User: The target is an archaeal DUF424 family protein: MEGKILVKVHESNRRVIAICDPELLGKKFVDGQFQLDMNPLFYGGEEMSAEELGKLIKSLERAYPSYNIVGKKSIDLCLKNDLISKEGIGKISGIPHAMVF

The starting binder is this nanobody, numbered sequentially along its chain: QVQLVESGGGLVQAGASLRLSCAASGSVDSIKNYEMGWYRQAPGKQRELVAAIVNVDGKINYADSVKGRFTISRDRAKNMVYLQMNSLKPEDTAVYYCNFLAAINMKWKESWGQGTQVTVSS

Here is the predicted structure of the unmutated complex.
């Protein structure tokens, strides 16, 4: 396994960064009344290594982006980059996620 | 579902102050996980963050260009967000937009106001 994640930068009127584990792309998960829809139009970005993600996070911090992060690998990398805290992590069908304003 | 109405823009001289207001209505009372704030767009430029406040914890972000001059505040009972703009400069001239961004069911849901013009003459 390469340890790469998918990153898509949405730059319309507000910058939103979608980060997800590649194996989750295109899948749907249901947990009671909650749904996790890994829509390729939103999550289908470029593959990035841990090092590339770290550089991207630092380069964009002054643009104050929002983040939508899904998957164990993606969450672990964002924790290591101090983008999120453990208290901000939720789960749907065992899949960890976080949304950062 | 969330409607935003801005007010308070106008034409002022450099060094003056203005206070912008944004009223949120509609389903805003049923949404807790959101951010409200202000973006601005000058002619020929991209819309950029000015200031925003996160509802659940009150975290505030300011663009570097306005730190120390602009203050964002809110009245949660009235679903209002305010932007106090002091020491205005000609480069602050732009259309200012109120923005509402909610996190619902792992999706971002966004609303924008119509915008209010702020013009700062030298």
């Amino acid at each position: 396994m390469e340890g790469k994640i998918l990153v898509k930068v949405h730059e319309s009127n507000r910058r939103v960064i979608a980060i997800c584990d590649p194996e989750l792309l295109g899948k749907k998960f249901v947990d009671g009344q909650f749904q996790l829809d890994m829509n390729p139009l939103f999550y289908g970005g470029e593959e990035m290594s841990a090092e590339e993600l770290g550089k991207l996070i630092k380069s964009l911090e002054r643009a104050y982006p929002s983040y939508n992060i899904v998957g164990k690998k993606s969450i672990d990398l964002c924790l290591k980059n101090d983008l999120i805290s453990k208290e901000g992590i939720g789960k749907i069908s065992g899949i960890p996620h976080a949304m950062v304003f | 579902q969330v409607q935003l109405v801005e007010s308070g823009g106008g034409l002022v001289q450099a060094g003056a102050s203005l206070r912008l207001s944004c009223a949120a209505s509609g389903s805003v009372d049923s949404i807790k996980n959101y951010e409200m704030g202000w973006y601005r767009q000058a002619p020929g430029k991209q819309r950029e963050l000015v200031a925003a406040i996160v509802n659940v914890d009150g975290k505030i972000n300011y663009a570097d260009s306005v730190k120390g001059r602009f203050t964002i505040s809110r009245d949660r009972a009235k679903n209002m967000v305010y932007l106090q703009m002091n020491s205005l400069k000609p480069e602050d001239t732009a259309v200012y937009y109120c923005n509402f961004l909610a996190a619902i069911n792992m999706k971002w849901k966004e609303s924008w106001g119509q915008g209010t013009q702020v013009t700062v003459s030298s």

All structures and binding outcomes here are computed predictions, not measurements.

The first mutant changes Y to L at position 34 and A to G at position 103. Binder Y34 grazes target F101, and binder A103 rests on target M99. How does it compare with the starting template?

Advisor: It is predicted to bind worse, so the template stays. No reliable pose emerges, leaving the new contacts unknown. Glycine removes the methyl group that meets target M99 and may loosen CDR3, but either substitution could be responsible.

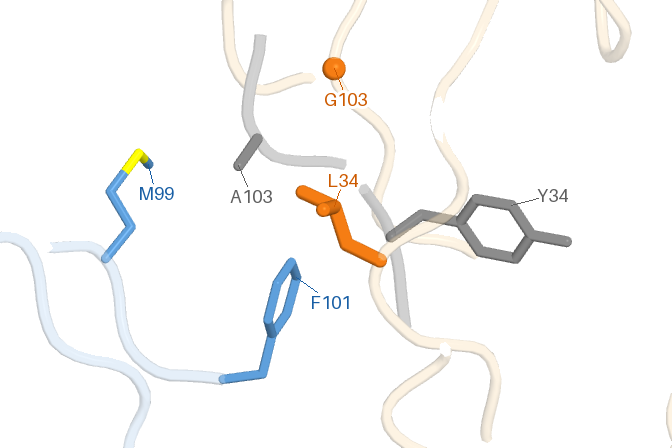
Y to L at position 34 and A to G at position 103, overlaid on the earlier pose, with old side chains gray, new ones orange, and target M99 and F101 blue. Only one of the repeated predictions is pictured each time, with dashes for its possible hydrogen bonds; the text follows the consensus of the predictions, so the two can differ.

User: Binder E35 forms a salt bridge with target R14 and touches target F101, while binder E110 lies against R14. True or false: E to R at position 35 with E to D at position 110 weakens binding.

Advisor: False, predicted binding becomes far stronger, and this mutant becomes the template. D110 forms a salt bridge with target R14, which loses its hydrogen bonds to binder Y39 and N99. R35 still touches target F101 but puts a positive charge near R14. The shorter acid may hold R14 well enough to offset that repulsion, though neither substitution is tested alone.

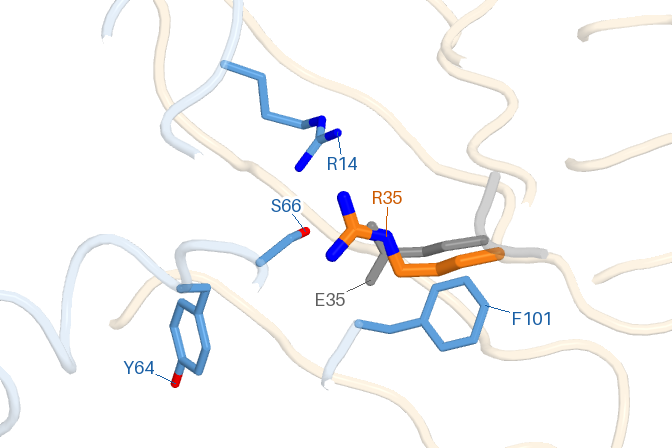
E to R at position 35, with target R14, Y64, S66 and F101.

User: Binder N61 touches target Y64. Binder W108 covers target S66, Y67, M99, V100 and F101, and hydrogen bonds to the Y67 backbone. Does N to F at position 61 with W to M at position 108 improve binding?

Advisor: No, it is predicted to bind far worse. F61 only brushes target Y64, and M108 reaches just target R14, M99 and F101. Framework contacts with target N13, R14 and Y64 also disappear. Methionine probably cannot replace the broad indole ring, although F61 may share the blame.

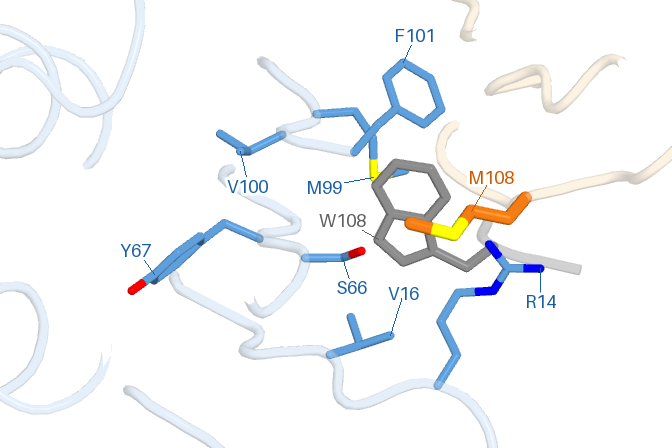
W to M at position 108, with target R14, S66, Y67 and M99 to F101.

User: Binder V54 sits against target F101, which is also part of the patch under W108. Following V to P at position 54 and W to Y at position 108, how does binding compare?

Advisor: It is modelled as worse than the template's. P54 barely reaches target F101, while Y108 meets target V16, M99 and F101. The pose shifts, letting binder N55 hydrogen bond to the target backbone at M99 and F101 but costing framework contacts with N13, R14 and Y64. The new bonds apparently cannot repay the lost packing.

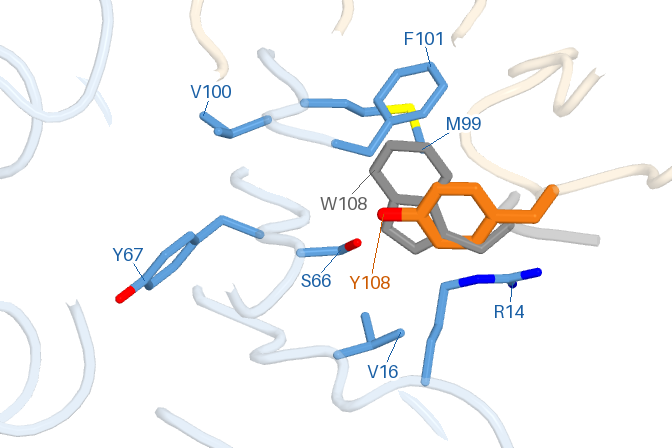
W to Y at position 108, with target V16, S66, Y67 and M99 to F101.

User: Binder Y34 and N99 only graze target F101 and R14, respectively. True or false: Y to I at position 34 with N to D at position 99 weakens binding.

Advisor: True, it is expected to be far weaker. I34 still grazes target F101. Target R14 gains a salt bridge with binder D99 and a hydrogen bond with Y39, but loses its packing with W112. The added acid may draw R14 out of place, or Y34 may be needed to support the binder's loops.

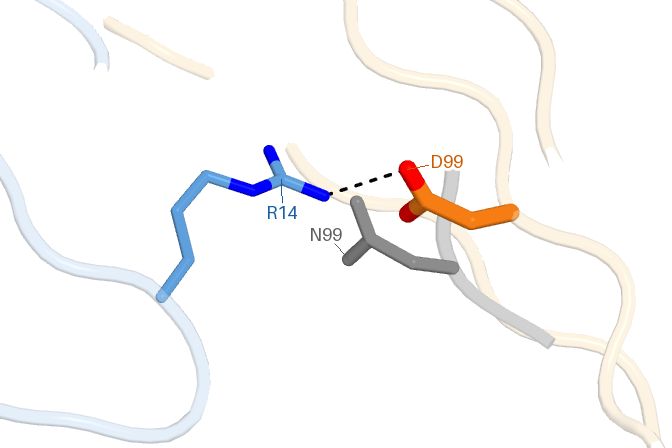
N to D at position 99, with target R14.

User: Binder L101 lies against target R14 and F101, and binder N61 against target Y64. Does N to L at position 61 with L to F at position 101 help?

Advisor: No, predicted binding is far worse. L61 keeps the Y64 contact, and the new phenylalanine adds target S66. Binder Y39 trades packing on target R14 for a hydrogen bond, while binder R47 loses target N13 and W108 loses target Y67. The larger ring may displace its neighbours, though its effect is not isolated.

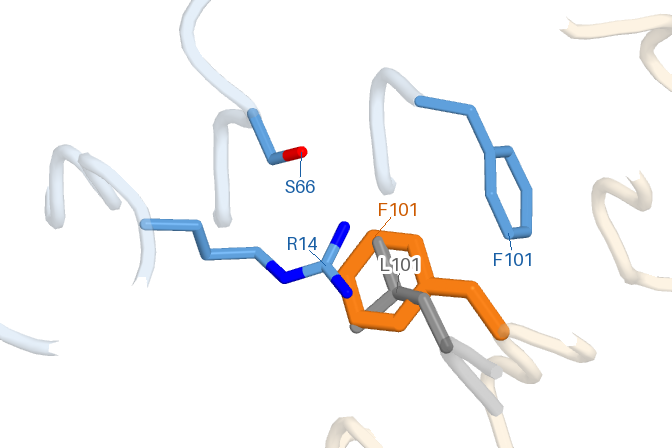
L to F at binder position 101, with target R14, S66 and F101.

User: Binder V56, in CDR2, makes no lasting contact with the target. How does V to A at position 56 compare with the template?

Advisor: It is predicted to bind better, so A56 joins the template. Alanine makes no lasting contact either, so the contacts do not explain the gain. An effect on the shape of CDR2 is one possibility.

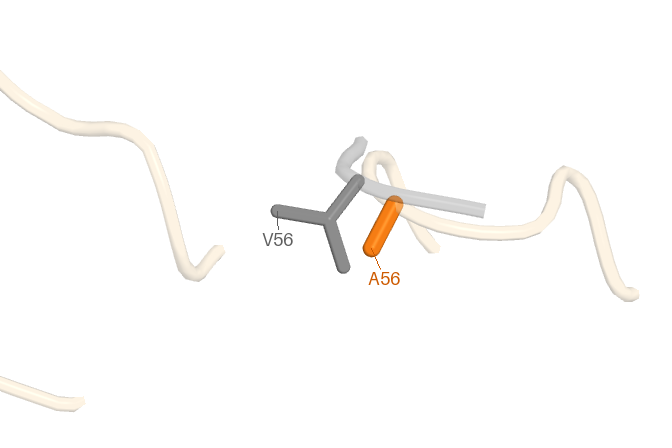
V to A at position 56, with no target residue close enough to draw.

User: Binder N33 rests on target F101, while K109 has no consistent target partner. True or false: N to D at position 33 with K to H at position 109 weakens binding.

Advisor: False, modelled binding strengthens, and both substitutions carry forward. D33 only skims target F101, and H109 still lacks a partner. Binder A103 gains contact with target F101, while M106 loses target I92 and W108 loses its hydrogen bond to target Y67. CDR3 seems to settle differently, but these mixed changes give no clear reason for the gain.

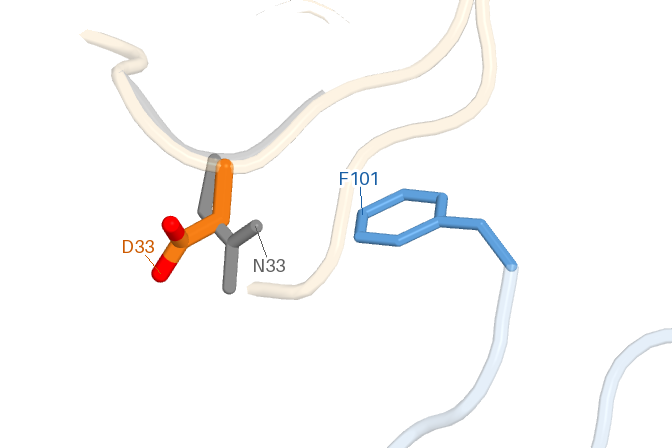
N to D at position 33, with target F101.

User: Does V to L at position 54, where the binder's valine meets target F101, improve binding?

Advisor: No, predicted binding stays about the same, and the template keeps V54. Leucine also rests on target F101, suggesting that valine already supplies the useful hydrophobic contact.

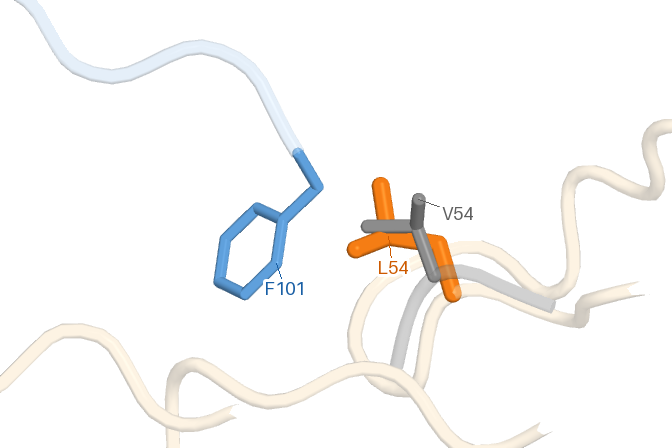
V to L at position 54, with target F101.

User: Binder R35 touches target F101 and sits near target R14, the salt bridge partner of binder D110. How does the binder fare with R to T at position 35 and D to N at position 110?

Advisor: It is predicted to bind far worse than the template, with no dependable pose to inspect. Asparagine resembles aspartate in size but lacks its charge, so losing the salt bridge is a plausible cause. Shortening residue 35 may matter too.

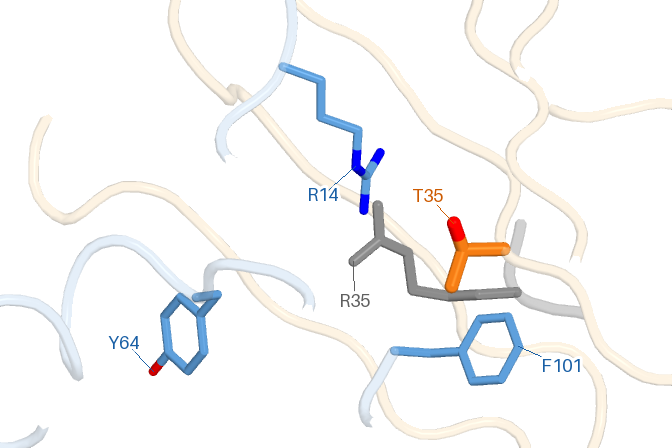
R to T at position 35, with target R14, Y64 and F101.

User: Binder M106 nestles against target L36, H97 and M99, with a backbone hydrogen bond to target N68, and V54 touches target F101. True or false: V to G at position 54 with M to F at position 106 weakens binding.

Advisor: True, computed binding falls sharply. G54 loses steady contact, and F106 moves onto target F34, I92 and H97, keeping the backbone bond. Binder D110 also stops packing against target R14. A rigid ring may fit less well than flexible methionine, while glycine leaves target F101 less covered.

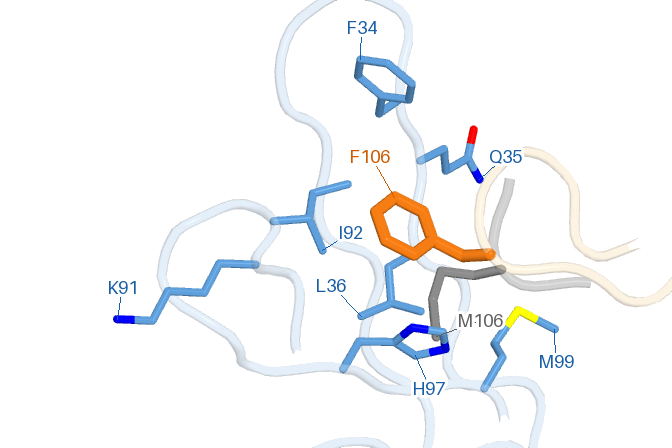
M to F at position 106, with target F34, L36, I92, H97 and M99.

User: Binder N99 grazes target R14, and N105 hydrogen bonds to the backbone of target Q35. Does N to M at position 99 with N to D at position 105 improve binding?

Advisor: No, predicted binding barely moves, and the template stays. Binder M99 leans on target R14, while D105 loses the hydrogen bond and only brushes target F34 and Q35. Binder W108 exchanges target Y67 for V16 and N68, hydrogen bonding to the latter. These changes may cancel, or each may matter little.

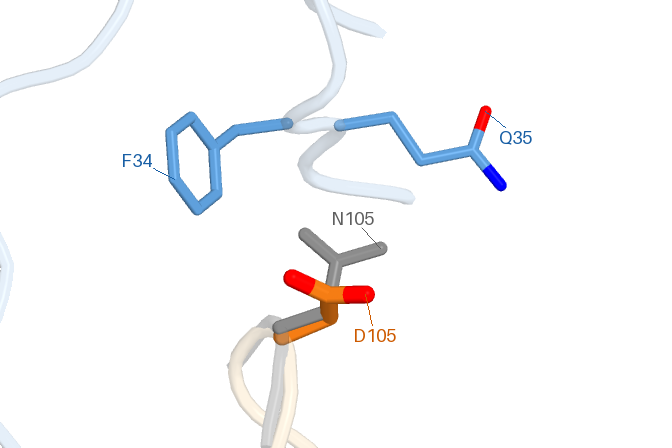
N to D at position 105, with target F34 and Q35.

User: How does N to S at position 105 alone compare, given that asparagine's bond to target Q35?

Advisor: It is expected to bind comparably, so N105 remains. Serine just skims Q35 without the hydrogen bond, which suggests that this bond contributes little.

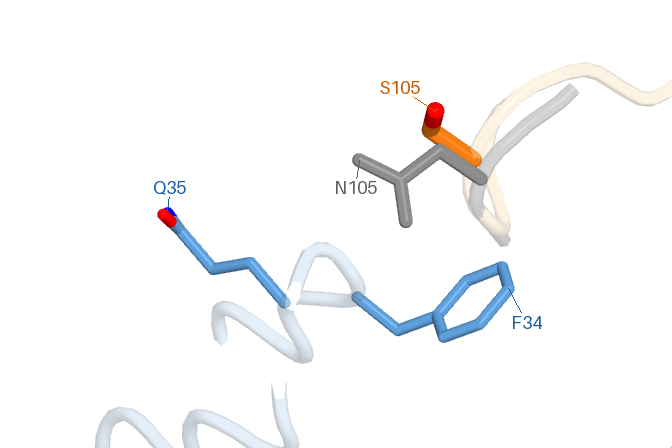
N to S at position 105, with target F34 and Q35.

User: True or false: L to G at position 101, where the binder's leucine contacts target R14 and F101, weakens binding.

Advisor: True, it becomes far weaker in the prediction. Glycine hardly reaches either residue, although binder W108 picks up target V16. This single substitution shows that the leucine matters, probably by filling the space between target R14 and F101, and perhaps by steadying CDR3.

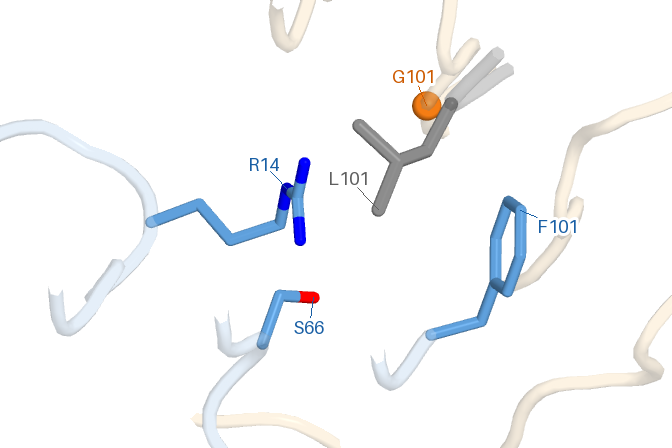
L to G at binder position 101, with target R14, S66 and F101.

User: Does Y to D at position 34 with L to Y at position 101 help? Binder Y34 grazes target F101, and the leucine again starts against target R14 and F101.

Advisor: No, modelled binding is far worse. D34 still grazes target F101, while Y101 keeps the leucine's partners and adds packing and a hydrogen bond with target S66. Target R14 gains hydrogen bonds to binder Y39 and N99 but loses packing with Y39 and D110, and binder R47 loses target N13. As with phenylalanine, a ring may crowd this spot, though D34 could also hurt.

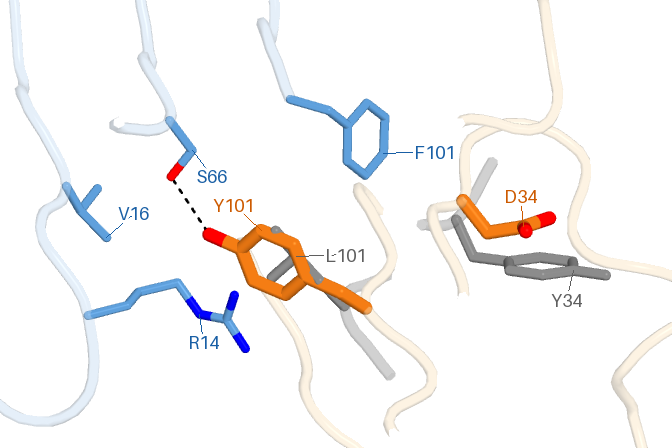
L to Y at position 101 and Y to D at position 34, with target R14, V16, S66 and F101.

User: Binder Y34 brushes target F101, and R35 rests on it close to target R14. How does Y to K at position 34 with R to Y at position 35 compare with the template?

Advisor: It is predicted to bind far worse. No trustworthy pose emerges, so contacts cannot explain the loss. Every mutant replacing Y34 fares worse, hinting at a structural role, but each also carries another substitution.

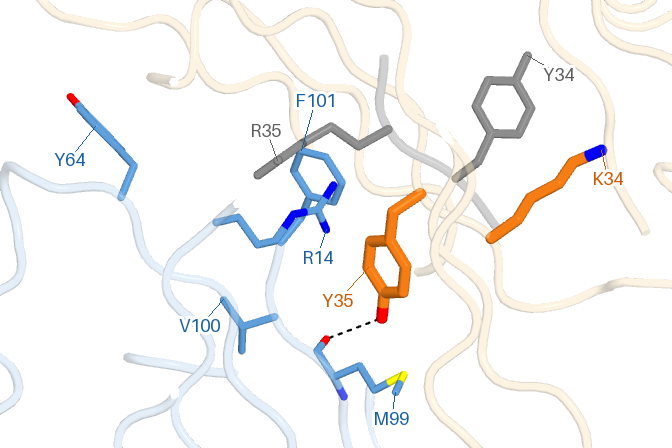
R to Y at position 35 and Y to K at position 34, with target R14, Y64 and M99 to F101.

User: Which design is best overall?

Advisor: The current template, which has a confidently modelled interface and is predicted to bind far better than the start. It carries N to D at position 33, E to R at position 35, V to A at position 56, K to H at position 109 and E to D at position 110.

Its sequence is: QVQLVESGGGLVQAGASLRLSCAASGSVDSIKDYRMGWYRQAPGKQRELVAAIVNADGKINYADSVKGRFTISRDRAKNMVYLQMNSLKPEDTAVYYCNFLAAINMKWHDSWGQGTQVTVSS

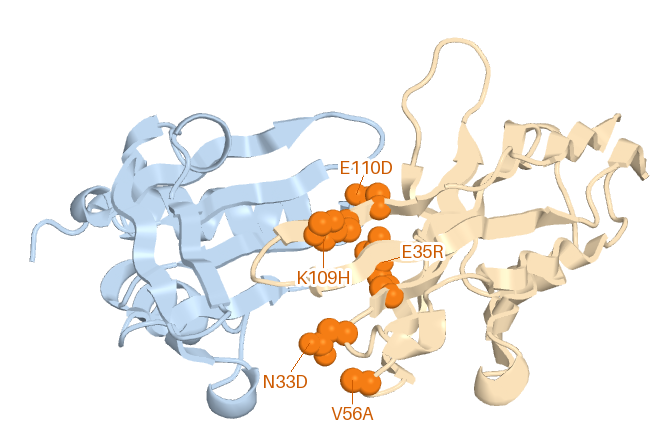
The whole final complex, with the target pale blue, the binder pale orange and side chains that differ from the start as orange spheres.

User: What does this target want from a binder?

Advisor: The predictions favor hydrophobic cover over target M99 and F101, with a well-placed acid beside target R14. In the binder's CDR3, that means a medium aliphatic side chain at 101, flexible methionine at 106, broad tryptophan at 108 and aspartate at 110, the last paired with R35 in CDR1. Of these, only L101 is tested alone. A103 and valine or leucine at 54 extend the cover, while framework Y39, R47, L49, N61 and W112 meet target N13, R14 and Y64, and binder D64 forms a salt bridge with target R62. Position 105 tolerates other small polar residues.

The predictions disfavor glycine at packing positions, aromatic rings at 101 or 106, smaller residues at 108, and replacing Y34 or the R35 and D110 pair, though most of that evidence comes from paired substitutions. They also disfavor trading established packing for extra hydrogen bonds or salt bridges.